Designing a minibinder against a Fis-like protein

A surface that mixes oily side chains, aromatic rings and acidic groups poses a chemical problem: a binder has to cover the nonpolar parts while leaving the polar ones with partners or water. Here that surface belongs to a putative Fis-like DNA-binding protein from Gammaproteobacteria.

Target sequence: MPLATIKSTEHLTLRACVEKTLQDYFAHLDGAHVNDVYNLVLSEVEAPLFASVMQHVQGNQTRASEMLGLNRGTLRKKLKQYNLL

The starting binder, 93 residues long: SQAERDAREARRLRKTLNRLVRKLNRREGEMPQPRADAAFARMSPADQELFRRAQRGEPMSLAELKRALKIVQRLMFLAALDRNIQAHREAAQ

The two are predicted to dock like this:
């Protein structure tokens, strides 16, 4: 087996998943100009993160802000962005 | 003028959209895409119809082109995720 195949038989980590998915995505763009890849990728993680924390704290924004390490203003902006308010 | 800039942007975005839709369609029949399919199913009916209009090559405003590109980009990214996960499963077998 080639060395690259040895890595693919391990458990898929979040970092490796993001890296390999982006490599494939960029290859399929084939030079097309796109924007906002930051939000494309980050929203796939942030949406479930905020949803899970809000469920855990039963909607308590003060507890959520403390748990996430975000100030209340930033938290509320993110919650609005993901339709969790 | 702003109208001329908007027209140029719309033409450029239409070319990009058509190119990405073709790439997305080419792969649809080759491999299951459960995450991309689930994301599409959860989209609003308006967004689903906008994507279908993009597939049919129908005329779109600049605002519609921008939104269709976001939809197509997301579906392409999730299809890449589906391919990555499938490749991982095959390597484990």
């Amino acid at each position: 087996m080639p060395l690259a195949t040895i890595k693919s038989t391990e458990h898929l980590t979040l970092r490796a998943c993001v890296e390999k998915t982006l490599q494939d995505y960029f290859a399929h763009l084939d030079g097309a100009h796109v924007n906002d890849v930051y939000n494309l990728v980050l929203s796939e993680v942030e949406a479930p993160l905020f949803a899970s924390v809000m469920q855990h704290v039963q909607g308590n924004q003060t507890r959520a802000s403390e748990m996430l390490g975000l100030n209340r203003g930033t938290l509320r902006k993110k919650l609005k962005q993901y339709n969790l308010l | 003028s702003q109208a001329e800039r908007d027209a140029r942007e719309a033409r450029r975005l239409r070319k990009t959209l058509n190119r990405l839709v073709r790439k997305l369609n080419r792969r649809e029949g080759e491999m299951p895409q459960p995450r991309a399919d689930a994301a599409f199913a959860r989209m609003s009916p308006a967004d689903q119809e906008l994507f279908r209009r993009a597939q049919r090559g129908e005329p779109m405003s600049l605002a519609e082109l921008k939104r269709a590109l976001k939809i197509v980009q997301r579906l392409m990214f999730l299809a890449a995720l589906d391919r990555n996960i499938q490749a991982h499963r095959e390597a484990a077998q």

The binder meets the target through helices 1 and 4. Every swap is in the binder, and each mutant is made from and compared with the working design, the best so far. All structures and binding effects are computed estimates that only experiments could confirm.

Q: Is A91M likely to hurt the interaction with the target?

A: No, it probably stays the same. Ala91, on helix 4, touches target Ser8, whereas the longer methionine finds no lasting partner. That contact seems to matter little, and alanine stays.

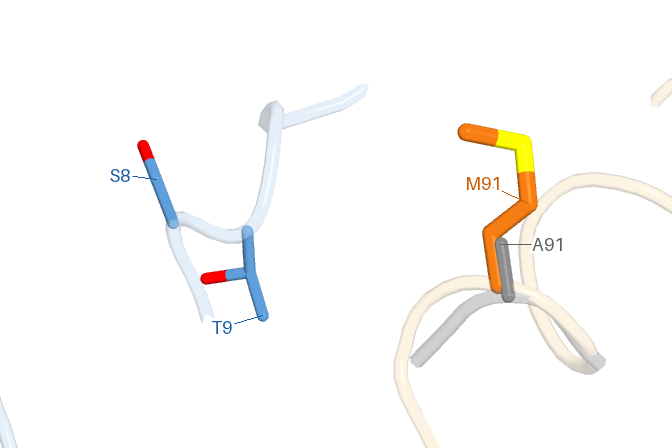
A91M near target Ser8 and Thr9, with the old side chain gray, the new one orange and target residues blue. These views use one predicted model apiece and draw its polar contacts as dashes; the description keeps to bonds found in a majority of the models.

Q: Judge N84T: does binding drop?

A: No, predicted binding climbs. Asn84, on helix 4, hydrogen-bonds to target Thr21 and the backbone of Cys17. Threonine keeps the Thr21 bond and trades the other for contact with target Lys20, while binder Gln73 reaches target Leu40. A compact side chain with both a hydroxyl and a methyl may suit this partly polar spot. N84T joins the working design.

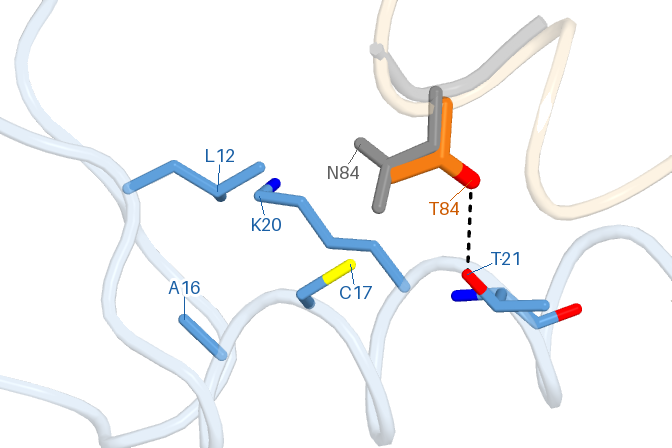
N84T with target Cys17, Lys20 and Thr21.

Q: What is the impact of R27N, F77R and L81N together?

A: Strongly negative, most likely, and the binder has no reliable modelled placement. Before the swaps, Arg27 on helix 1 bonds to target His28, and Leu81 on helix 4 grazes target Cys17 and Thr21. Phe77 nestles among target Thr21, Leu22, Tyr25, Leu40, Val41 and Glu44. Putting a charge in that largely nonpolar pocket is a plausible cause, though no swap is isolated. None is kept.

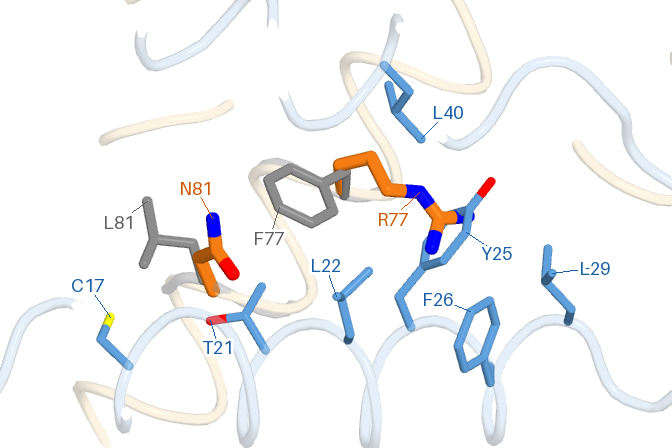
F77R and L81N laid onto the earlier design's pose, near target Cys17, Thr21, Leu22, Tyr25 and Leu40.

Q: Would R74F be expected to hurt?

A: Yes, it likely does. Arg74, on helix 4, forms a salt bridge with target Glu44. Phenylalanine lies against target Leu40 and Glu44 but cannot pair with the charge, and binder Gln73 loses touch with Leu40. The ring seems a poor trade for the ion pair, so arginine stays.

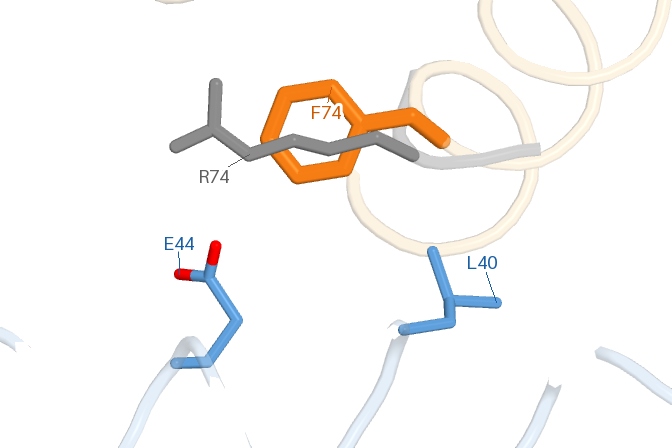
R74F with target Leu40 and Glu44.

Q: Does binding fall with H88E?

A: No, it is predicted to hold steady. His88, toward the end of helix 4, rests on target His11 and Leu12, while glutamate keeps only Leu12. This edge of the site appears tolerant, but the swap is not adopted.

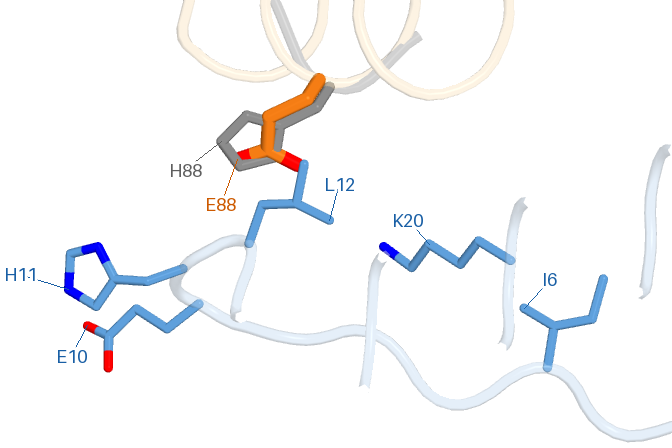
H88E with target Glu10, His11 and Leu12.

Q: How would you describe the effect of R19I?

A: Positive, most likely. Arg19, on helix 1, lies against Ala32 in a target loop, and isoleucine only brushes that residue. The contacts do not explain the gain. R19I is carried forward.

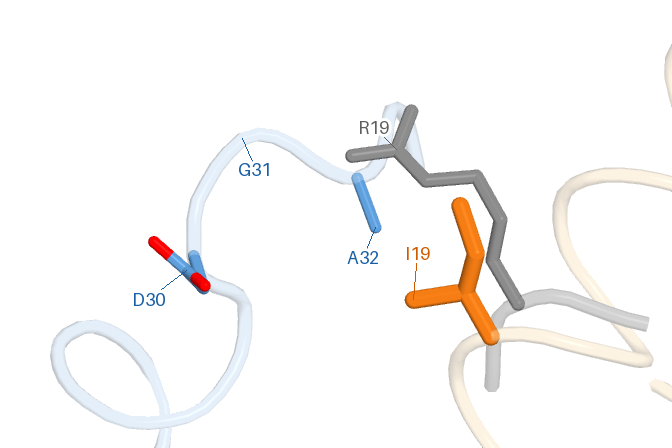
R19I beside target Asp30, Gly31 and Ala32.

Q: Could L20I harm the interaction?

A: Probably not; the prediction hardly moves. Leu20, on helix 1, lightly touches target Leu29, Ala32 and Val34, and isoleucine grazes only Val34. Binder Ile19 and Met76 settle against target Ala32 and Leu29 respectively, perhaps compensating. Leucine stays.

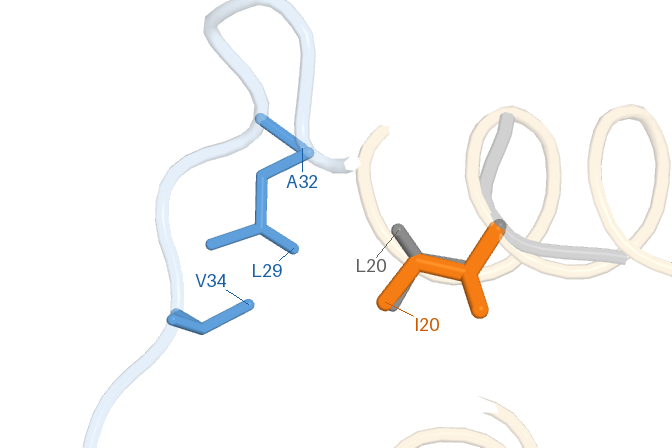
L20I with target Leu29, Ala32 and Val34.

Q: Judge R74Y: does binding drop?

A: Yes, predicted binding drops. Tyrosine contacts target Leu40 and Glu44, and its hydroxyl hydrogen-bonds to Glu44. A neutral bond apparently cannot replace arginine's salt bridge, which both aromatic swaps remove. Arg74 remains.

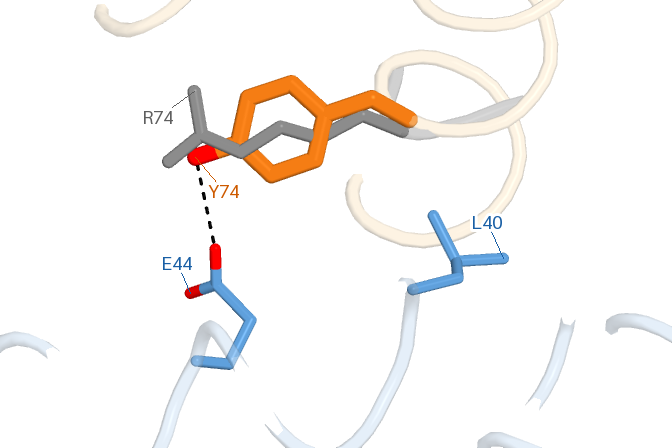
R74Y with target Leu40 and Glu44.

Q: What do K23R, R74Y and F77Y do in combination?

A: They most likely weaken binding. On helix 1, Arg23 preserves lysine's salt bridge to target Asp30. Tyr77 occupies phenylalanine's pocket but loses contact with target Glu44, and Tyr74 again replaces the salt bridge to Glu44 with a hydrogen bond. R74Y is unfavorable alone and could account for the decline, leaving the other swaps' effects unclear. All are set aside.

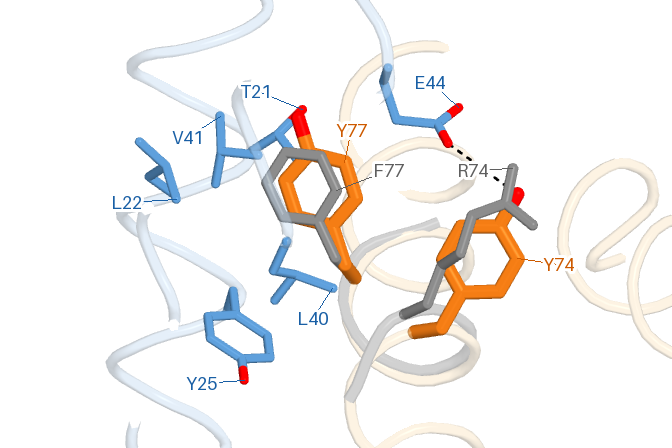
F77Y and R74Y with target Leu22, Tyr25, Leu40, Val41 and Glu44.

Q: Is T16S likely to hurt?

A: No, the interaction probably stays the same. Thr16, on helix 1, skims the target loop from Ala32 to Val34. The smaller serine sits against Ala32 and His33 and bonds to the His33 backbone. However, binder Gln73 loses its bond to target Tyr25 and its contact with Leu40, so gains and losses may cancel. The working design is unchanged.

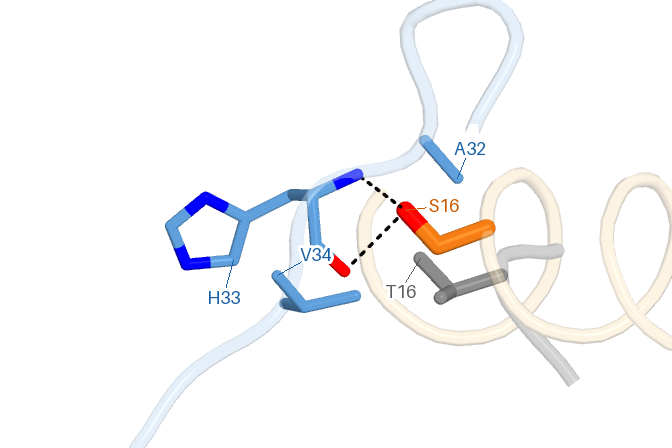
T16S with target Ala32, His33 and Val34.

Q: Does binding fall with Q73Y, F77M and T84E?

A: Yes, it is predicted to fall sharply. Tyr73 bonds to the backbone of target His33 but gives up glutamine's bonds to Tyr25 and the Asn35 backbone. Met77 fills less of the pocket, missing target Thr21, Val41 and Glu44. Glu84 still touches target Lys20 but loses the Thr21 bond. Any of these losses along helix 4 could contribute, and the mutant is discarded.

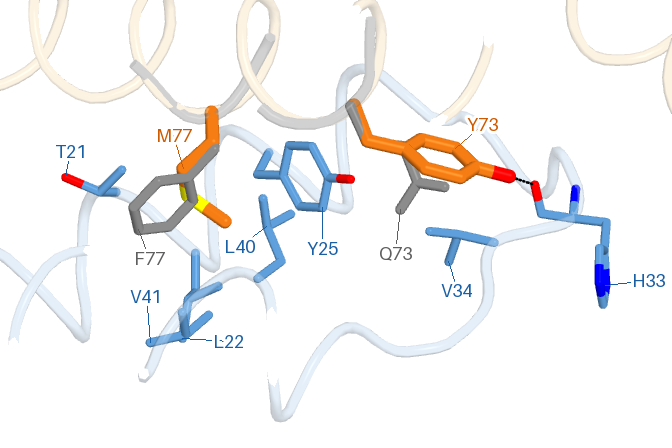
F77M and Q73Y with target Leu22, Tyr25, His33, Val34 and Leu40.

Q: How would you describe the impact of A80E?

A: Very negative, most likely. Ala80, on helix 4, fits closely against target Thr21, Asp24 and Tyr25. Glutamate gains a hydrogen bond to target His28 but brings its negative charge beside Asp24. Binder Arg83 loses its salt bridge to Asp24, and binder Gln73 its bond to Tyr25. Repulsion and crowding probably both play a part, so alanine stays.

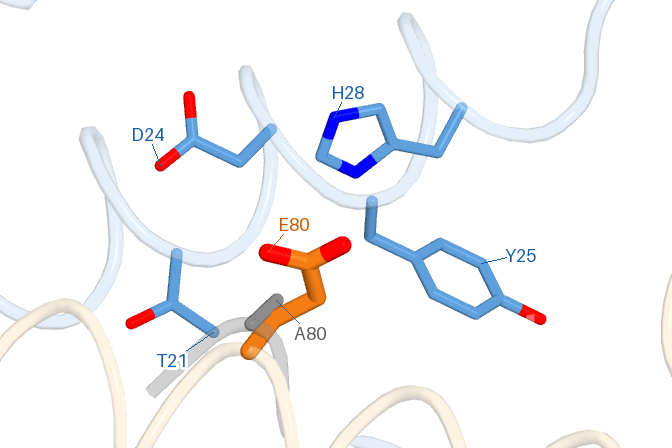
A80E with target Thr21, Asp24, Tyr25 and His28.

Q: Would H88N damage the interaction?

A: No, little change is expected. In the working design, His88 touches target His11 and Leu12 and bonds to the Glu10 backbone. Asparagine retains only Leu12, as glutamate did, again suggesting that the other contacts are dispensable. Histidine is kept.

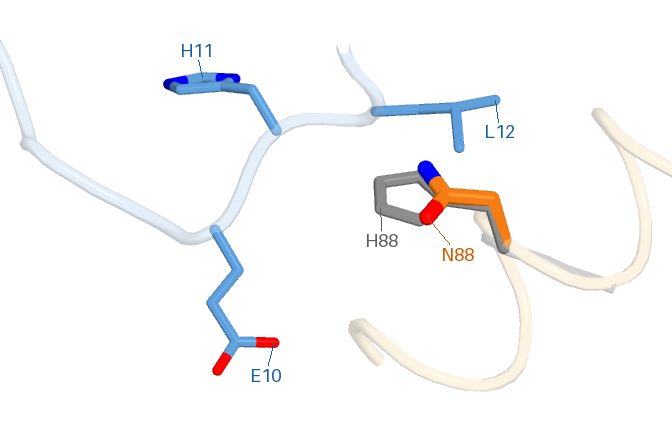
H88N with target Glu10, His11 and Leu12.

Q: Judge M76L, L81V and H88M together: does binding drop?

A: Yes, steeply in the prediction. On helix 4, Met76 spans target Tyr25 and His28, while leucine reaches only Tyr25. Val81 moves against target Thr21, and Met88 adds contact with target Cys17 but loses the Glu10 backbone bond. Binder Gln73 also lets go of Tyr25 and Leu40. Earlier tolerance at position 88 casts suspicion on the other swaps without settling the matter. None is kept.

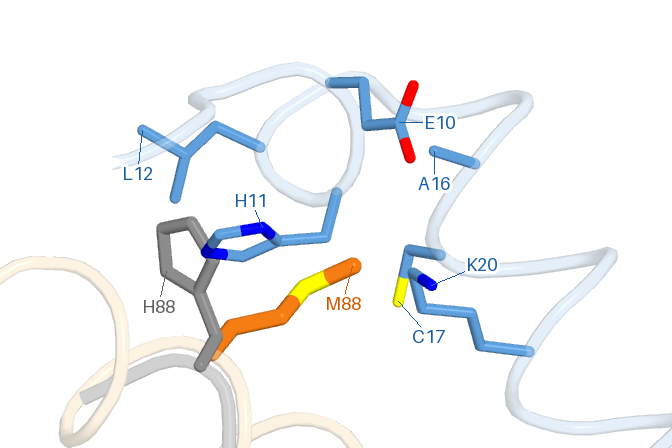
H88M with target Glu10, His11, Leu12 and Cys17.

Q: What is the impact of R27L, F77Y and R83F?

A: Strongly negative, most likely. Leu27 touches target His28, where Arg27 currently has no stable contact. Tyr77 keeps phenylalanine's neighbors but brings a hydroxyl into a mostly oily setting. Phe83, on helix 4, lies against target Asp24 without arginine's salt bridge or its His28 contact. The lost charge pair and the added hydroxyl are both plausible costs. The working design stands.

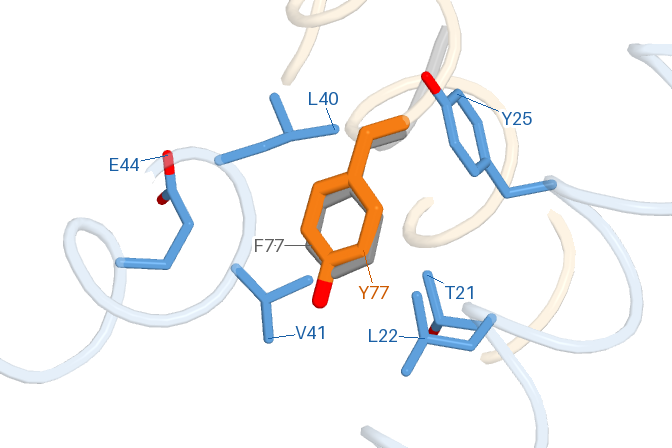
F77Y with target Thr21, Leu22, Tyr25, Leu40, Val41 and Glu44.

Q: Are I19R, Q33A and Q73P likely to hurt?

A: Yes, probably a great deal. Arg19 bonds to the backbone of target Asp30 but undoes an earlier favorable swap. Binder position 33, in a loop, has no steady target contact with either side chain. Pro73 loses glutamine's bonds to target Tyr25 and the Asn35 backbone, and proline may also distort helix 4. The blame cannot be divided, and all are rejected.

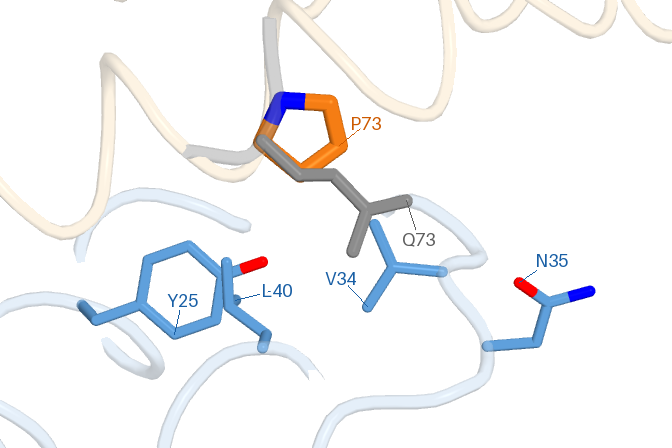
Q73P with target Tyr25, Val34, Asn35 and Leu40.

Q: Does binding fall with R27L alone?

A: No, it holds steady in the model. Leucine adds contact with target His28, where arginine has no firm hold, to no evident benefit. This suggests that the large loss with R27L, F77Y and R83F owes more to the latter two. Arg27 stays.

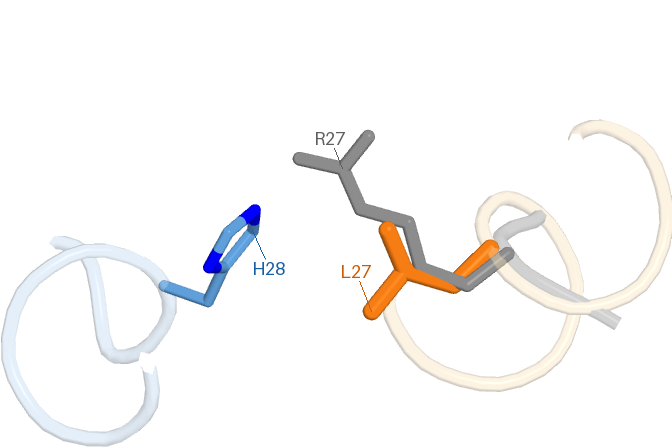
R27L beside target His28.

Q: How would you describe the effect of R5E, T16S and Q73H together?

A: Positive, most likely. Position 5, on helix 1, makes no steady target contact before or after. Ser16 again bonds to the backbone of target His33. His73 keeps glutamine's bond to target Tyr25 and contact with Val34, gives up Leu40, and switches its backbone partner from Asn35 to His33. Binder Leu13 now meets target His33, and binder Leu20 meets Leu29 and Ala32.

T16S alone was neutral and lost the Tyr25 bond, so histidine may let the binder hold both that tyrosine and the loop. Still, no single swap can take the credit. All three are kept.

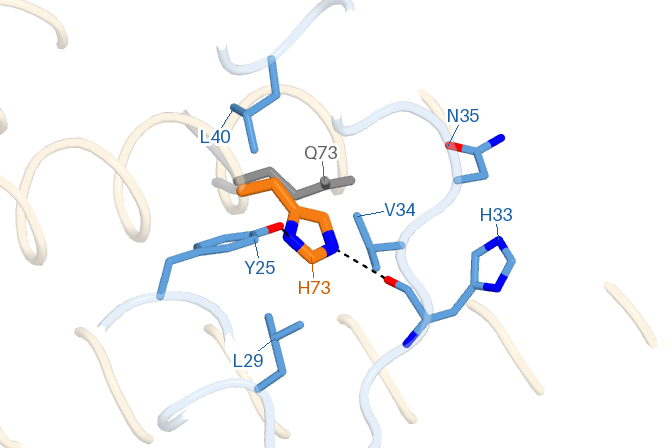
Q73H with target Tyr25, His33, Val34 and Asn35.

That mutant is the best design overall. It carries R5E, T16S, R19I, Q73H and N84T, has a confidently modelled interface, and is predicted to bind far better than the start.

Final sequence: SQAEEDAREARRLRKSLNILVRKLNRREGEMPQPRADAAFARMSPADQELFRRAQRGEPMSLAELKRALKIVHRLMFLAALDRTIQAHREAAQ

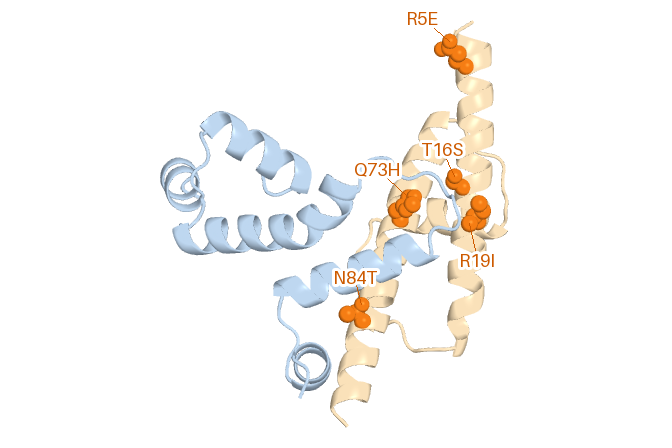
The final complex, with the target pale blue, the binder pale orange and side chains that differ from the start as orange spheres.

The predictions favor a nonpolar center with well-matched polar partners around it. On helix 4, Phe77 fills the target pocket around Leu22, Tyr25, Leu40 and Val41, Met76 covers target Tyr25 and His28, and little Ala80 fits beside target Asp24. Positive side chains meet the target's acids: Arg74 with Glu44, Arg83 with Asp24 and Lys23 with Asp30. Threonine is preferred to asparagine at binder position 84, bonding to target Thr21. Along the target's Leu29 to Val34 stretch, the favored binder combines the hydrogen bonds of Ser16 and His73 with nonpolar Leu13, Ile19 and Leu20. Binder positions 27, 88 and 91 tolerate the single swaps tried.

The clearest things to avoid are glutamate at binder position 80 and a neutral ring in place of Arg74. Replacing Phe77, Met76 or Arg83, or putting proline at 73, also looks unfavorable, though that evidence comes only from mutants with several swaps.